User: A phenylalanine stands out in a loop of my target, a DUF1311 domain-containing protein from Gammaproteobacteria.

Target sequence: MIKLFVLLLMMSAVSKAEEVNCDNAFTTYDMNVCAGHDMEQADAKLDKYLTAAKERYVDEPDVVASLDKSQQAWLTYRQIYCDGIYDLWSDGTIRGVMFASCVIALTEQHTHQLWLDYLTYMDSTDPILPEPNLARMKETDPNHSSDD

Starting minibinder, 94 residues: NDSLERVMLITDEIVRKGALAYVEFSEGDPTEENAKKLVKLFTKIVARDDINEDQAIHVLFQVRKNFEKLGFDKLARQIFALMQKANARLKAKN

Backbone model:
Amino acid sequence: MIKLFVLLLMMSAVSKAEEVNCDNAFTTYDMNVCAGHDMEQADAKLDKYLTAAKERYVDEPDVVASLDKSQQAWLTYRQIYCDGIYDLWSDGTIRGVMFASCVIALTEQHTHQLWLDYLTYMDSTDPILPEPNLARMKETDPNHSSDD
Amino acid sequence: NDSLERVMLITDEIVRKGALAYVEFSEGDPTEENAKKLVKLFTKIVARDDINEDQAIHVLFQVRKNFEKLGFDKLARQIFALMQKANARLKAKN
Repeated sequence: MIKLFVLLLMMSAVSKAEEVNCDNAFTTYDMNVCAGHDMEQADAKLDKYLTAAKERYVDEPDVVASLDKSQQAWLTYRQIYCDGIYDLWSDGTIRGVMFASCVIALTEQHTHQLWLDYLTYMDSTDPILPEPNLARMKETDPNHSSDD
Repeated sequence: NDSLERVMLITDEIVRKGALAYVEFSEGDPTEENAKKLVKLFTKIVARDDINEDQAIHVLFQVRKNFEKLGFDKLARQIFALMQKANARLKAKN
């Protein structure tokens, strides 16, 4: 279908000496490498934002306890939901990739919700941490945030 | 250019045009106009009953990811719809 599928499989001996290019990841191996990296980044960002949220509310132990309990429940939800996504896709090599994509997306959404609820101010004060997803989704379009 | 030479070896006209459009997008200029061209050609490719659906889904996954990164959200959703169509057909075969 696309030259990269056929030719990259034949040229895999050449690419094995170099880093996987995540802008052109077409083999299952390359997709899994890139997904693993993205999962590590998403998990690390969630950890950073959750830690900041708990630190901001350190003097309110009921808030911190709720954050701990909701995080625990959310991790269980993430696993169960993405297991369902795995089952939704055909037997073959794409299932693992779709599972990983589900985990990444839910984790980024969760981090954004934590930011919105715990790391912003009601007035014009700058947030404690930057809005997550800016580097990933809005990097090249200054009008991307304009809504219809 | 090695990518262009390899594309010209593809004998199927619609598949060749799709591969060329991908090279123009990924190695050339990732504009919204080129992304729209890619969506049109992949729509025709996915409509065929003689393609490898699993391979098509892998290609479309990467295209969708690239469109999302560049902020082409509506086009990324069109690519996802093509993935779903190919997946449904693959499941029906097995």

How does the binder meet that ring?

Reply: The ring is target F26, and binder Y22, V59 and Q62 lie against it. The binder's fourth helix also covers target M31, I94, V97 and M98, while its fifth helix meets target W89. Every structure and effect described here comes from computational prediction, with nothing measured.

User: Will M83W let the binder engage the target more strongly in the prediction?

Reply: No, predicted binding is far weaker. Binder M83, in the fifth helix, rests against target W89 and M98, and with tryptophan there the binder cannot be placed reliably. A rigid double ring probably does not fit where flexible methionine does. M83 stays.

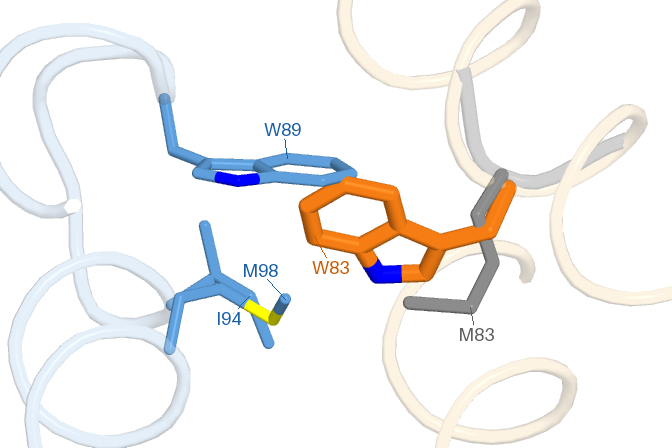
M83W is laid onto the earlier pose near target W89, I94 and M98, with the old side chain gray, the new one orange and target residues blue. In every panel, a dashed line is a polar contact in that particular model; only those that persist from model to model count as bonds in the text.

User: Could D50M and D73T together give the binder a tighter predicted hold?

Reply: Yes, a tighter hold is predicted, and both carry forward in the best design so far. Neither loop position 50 nor position 73 in the fifth helix touches the target steadily, before or after. The binder shifts, however: its S3 hydrogen-bonds to target N24, its R6 forms a salt bridge with target D30, and its V7 meets target F26. Some hydrogen bonds from binder Y22, Q62 and N66 are lost. This design alone cannot show which substitution is responsible.

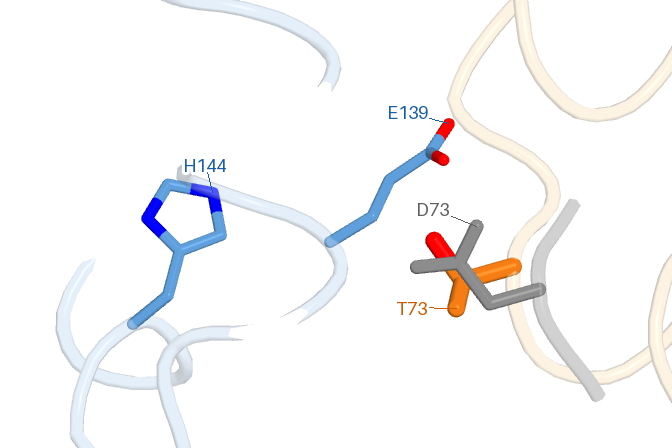
D73T is shown with target E139 and H144.

User: Does N87L give the target a stronger predicted partner than the best design so far?

Reply: No, a weaker one is expected. Binder N87, in the fifth helix, touches target W89 and hydrogen-bonds to target S90. Leucine keeps only the W89 contact, and the binder shifts, losing the new contacts of its S3, R6 and V7. The polar amide seems useful here, so N87 stays.

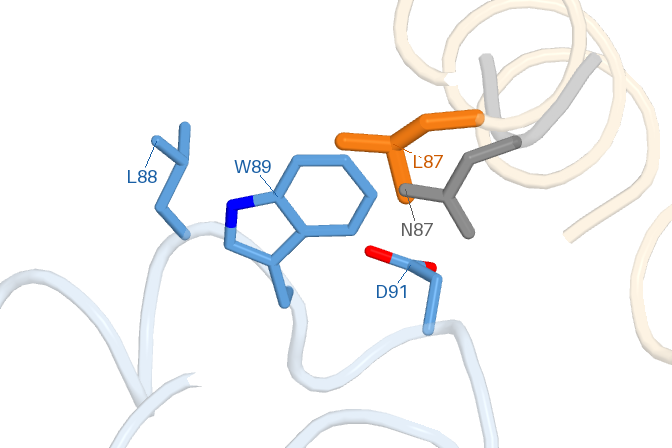
N87L is shown with target L88, W89 and D91, with the old binder laid onto the new pose.

User: Does I10G push the modelled affinity up or down?

Reply: Neither direction, it seems from the prediction. Binder I10, in a loop, leans on target F26, while glycine makes no lasting contact. Binder V7 also leaves that ring, but binder L4 and M8 reach it, which may compensate. I10 is kept.

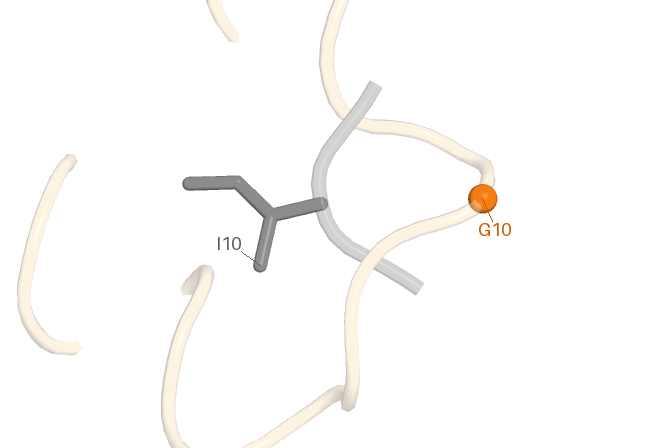
I10G is shown with the old binder laid onto the new pose and no target residue near enough to draw.

User: Tell me plainly whether Q62S helps or harms predicted binding.

Reply: It harms predicted binding greatly. Binder Q62, in the fourth helix, hydrogen-bonds to the backbone of target C22 and D23 and lies against target F26. Serine only grazes that loop, and the pose moves. Although polar, it is probably too short to make glutamine's bonds.

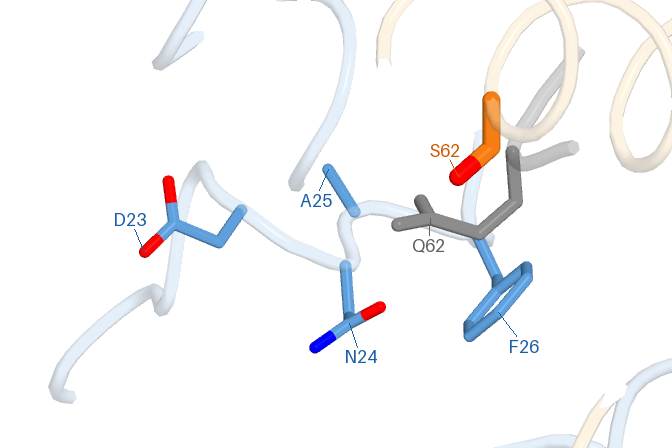
Q62S is shown with target D23, N24, A25 and F26, with the old binder laid onto the new pose.

User: If Q62A were the only difference from the best design so far, would computed binding remain the same?

Reply: No, it is predicted to decrease. Alanine still touches target F26 but cannot make the hydrogen bonds to the target backbone. The drop is smaller than with serine, perhaps because that ring contact survives. Both designs suggest that glutamine's reach and amide matter, and Q62 stays.

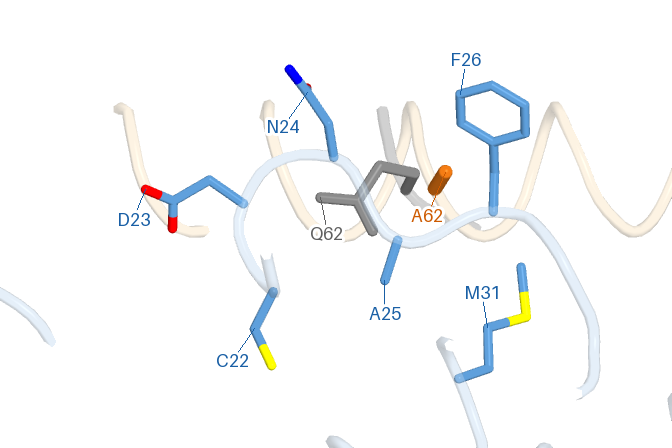
Q62A is shown with target C22, D23, N24, A25, F26 and M31.

User: Will I57R let the modelled binder engage the target more strongly?

Reply: No, far less strongly, by the prediction. Binder I57, in the fourth helix, sits against target I94, whereas the arginine design finds no dependable bound arrangement. A long, charged side chain probably suits this hydrophobic contact poorly, so isoleucine remains.

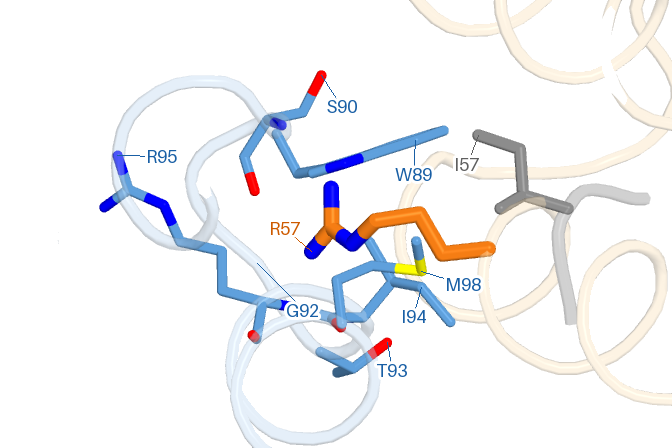
I57R is laid onto the earlier pose near target W89, T93, I94, R95 and M98.

User: Could E68Q give the binder a tighter computed hold?

Reply: No, the predicted hold stays similar. Binder E68, in the fourth helix, only brushes target R136. Glutamine drops the negative charge and lies against target E139, hydrogen-bonding to it. That bond brings no evident gain, possibly because polar groups here are served as well by water. E68 is kept.

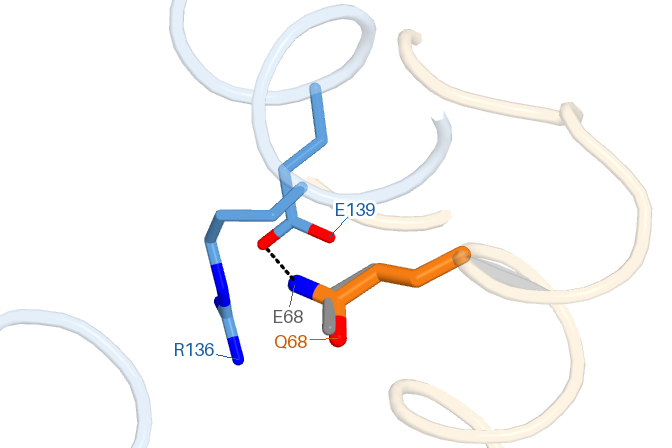
E68Q is shown with target R136 and E139.

User: Is Y22Q expected to give the target a stronger partner?

Reply: Yes, a stronger partner is predicted, and this becomes the best design so far. Binder Y22, in the second helix, touches target F26 and hydrogen-bonds to the backbone of target D23. Glutamine keeps the ring contact and bonds to target N24 instead. Binder V23 and S26 also reach N24, while binder S3 switches to target N21. The slimmer side chain may let this helix settle better against the loop, despite some lost contact with target T93.

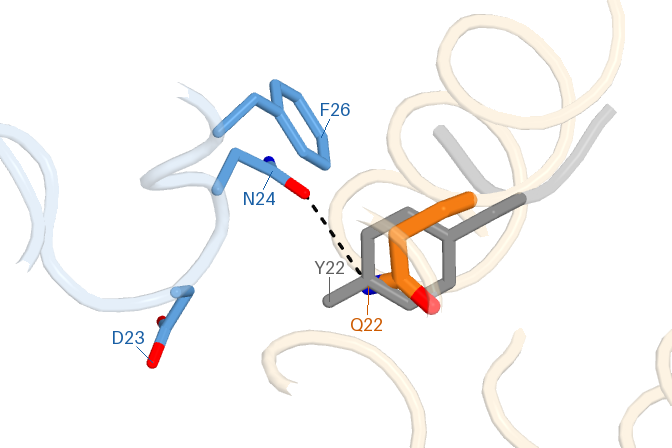
Y22Q is shown with target D23, N24 and F26.

User: Which way does F61I push the predicted affinity, up or down?

Reply: Neither, as computed affinity is about the same. Binder F61, in the fourth helix, covers target M31, V97, M98 and S101. Isoleucine loses S101 but keeps the hydrophobic partners, which suggests that nonpolar bulk matters more here than an aromatic ring. F61 stays.

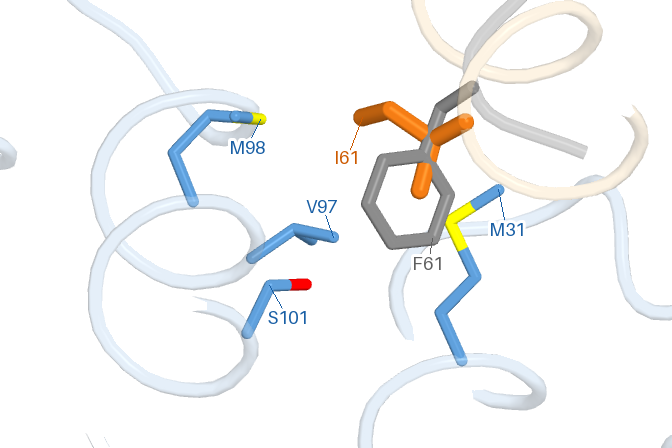
F61I is shown with target M31, V97, M98 and S101.

User: Tell me plainly whether V59E helps or harms modelled binding.

Reply: It harms modelled binding severely. Binder V59, in the fourth helix, presses against target F26, and with glutamate no trustworthy complex emerges. The likely cost is burying a negative charge beside a nonpolar ring. Valine is retained.

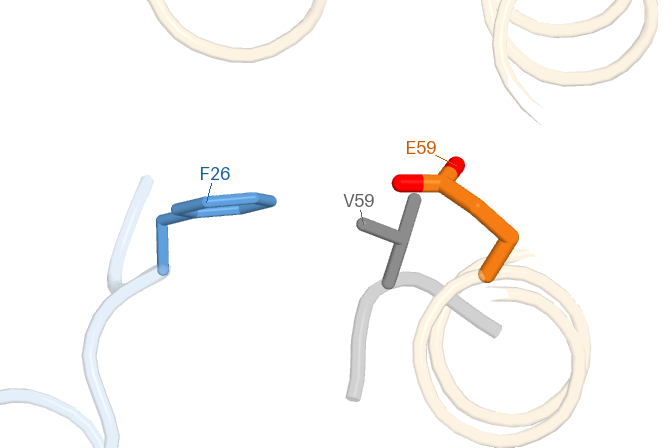
V59E is shown with target F26.

User: With N66H as the only change to the best design so far, would predicted binding remain the same?

Reply: No, it is expected to decrease. Binder N66, in the fourth helix, touches target D23 and hydrogen-bonds to its backbone. Histidine makes no stable contact, and binder Q62 loses its bond to the backbone of target A25. The ring apparently cannot stand in for the small amide.

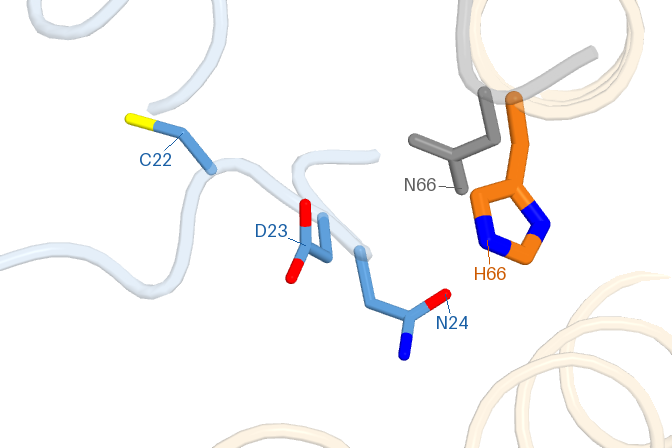
N66H is shown with target C22, D23 and N24.

User: Will N66A let the binder engage more strongly in the prediction?

Reply: No, the predicted engagement is weaker. Alanine also gives up target D23, and binder Q62 loses its bonds to the backbone of target C22 and D23. Since a larger and a smaller replacement both disturb Q62, asparagine may help hold the target loop in place for it. N66 stays.

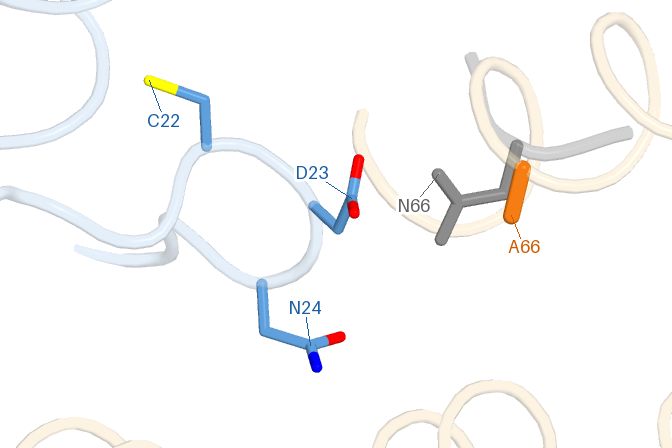
N66A is shown with target C22, D23 and N24.

User: Could M50D give the binder a tighter modelled hold?

Reply: Yes, the modelled hold is tighter, making this the best design so far. The substitution restores the starting aspartate, and neither residue touches the target steadily from this loop. Nearby, binder D54 gains contact with target G92 and hydrogen bonds to target T93, while binder N87 loses its bonds to target S90. The effect therefore looks indirect. It also hints that D73T was the useful half of the earlier pair, although Y22Q has changed the background since.

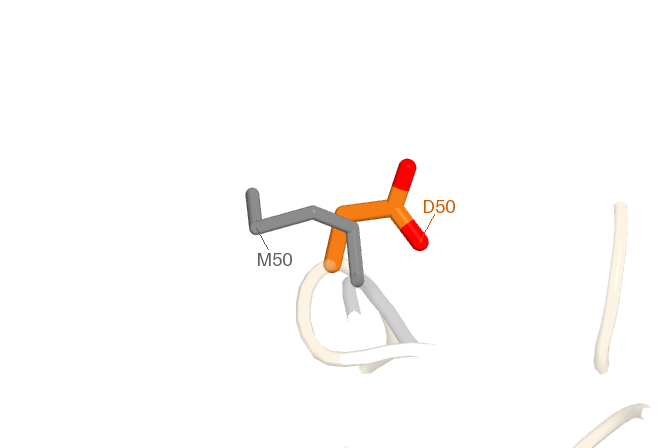
M50D is shown with no target residue close enough to draw.

User: Does L90H give the target a stronger predicted partner?

Reply: No, a weaker one is predicted. Binder L90, in the fifth helix, rests on target D91, whereas histidine merely skims target S90 and G92. Binder K91 trades its contact with target D91 for S90, and binder D54 no longer lies snugly on target G92 and T93. Leucine's shape may seat this loop better, and it stays.

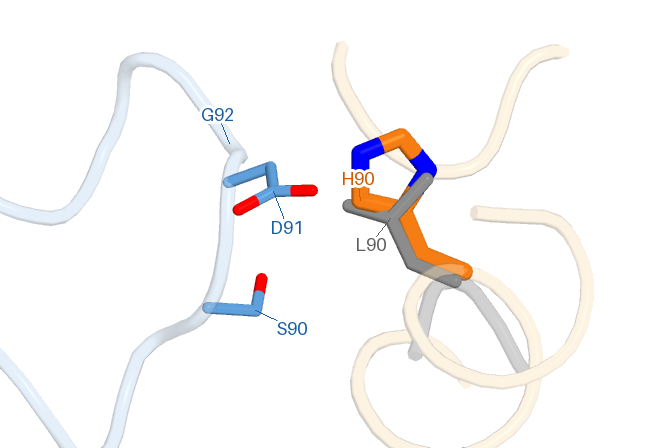
L90H is shown with target S90, D91 and G92.

User: Does H58Y push the computed affinity up or down?

Reply: Down, by a large predicted margin. Binder H58, in the fourth helix, hydrogen-bonds to target T28 and nestles among target M31, T93 and I94. Tyrosine keeps those partners and adds hydrogen bonds to T93, so the local contacts do not explain the drop. Its larger ring may disturb the neighbors, since binder D54, I57 and N87 lose contacts with target G92, W89 and L88, respectively. H58 is kept.

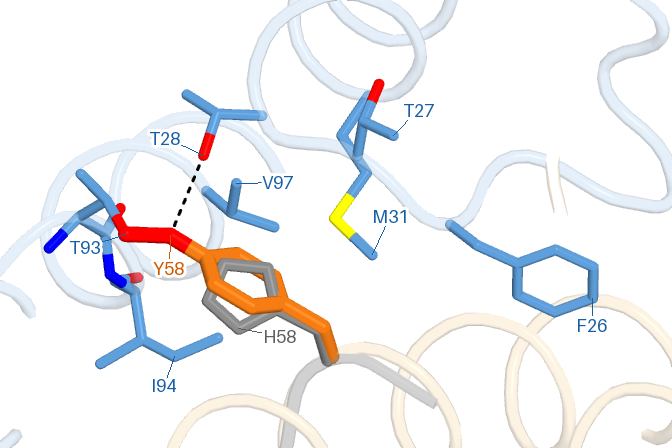
H58Y is shown with target F26, T28, M31, T93 and I94.

User: Which design is best overall?

Reply: The one carrying Y22Q and D73T, with position 50 back to aspartate. Its predicted binding is far better than that of the start, and its interface is modelled with confidence. In this complex, binder T73 touches target E139.

Final sequence: NDSLERVMLITDEIVRKGALAQVEFSEGDPTEENAKKLVKLFTKIVARDDINEDQAIHVLFQVRKNFEKLGFTKLARQIFALMQKANARLKAKN

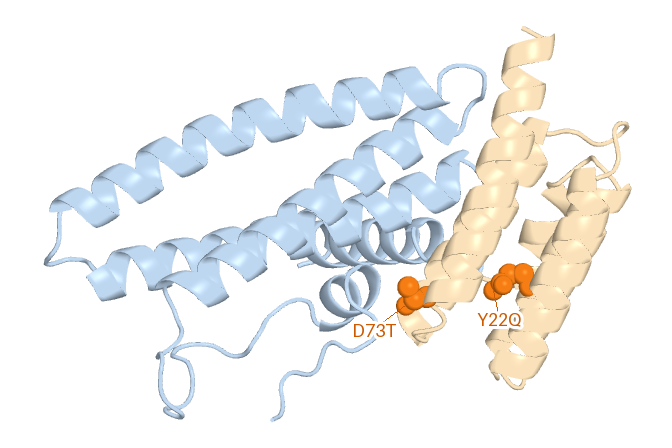
The whole final complex is shown with the target pale blue, the binder pale orange and the side chains changed by Y22Q and D73T as orange spheres.

User: What does this target want from a binder?

Reply: The predictions favor an interface built on the binder's fourth helix. It needs nonpolar side chains at 57 and 59, against target I94 and F26, and histidine at 58 beside target T28. Either phenylalanine or isoleucine serves at binder position 61. They also favor amides at binder positions 22, 62 and 66, hydrogen-bonding to the target loop from C22 to A25.

In the binder's fifth helix, the predictions favor M83 and N87 beside target W89, and L90 against target D91. Binder D50 and probably T73 appear to help as well, for less clear reasons.

They argue against arginine at binder position 57 or glutamate at 59, where charge meets hydrophobic surface, and against larger rings at 58 or 83. They also disfavor histidine at 90 and giving up the amides at 62, 66 or 87.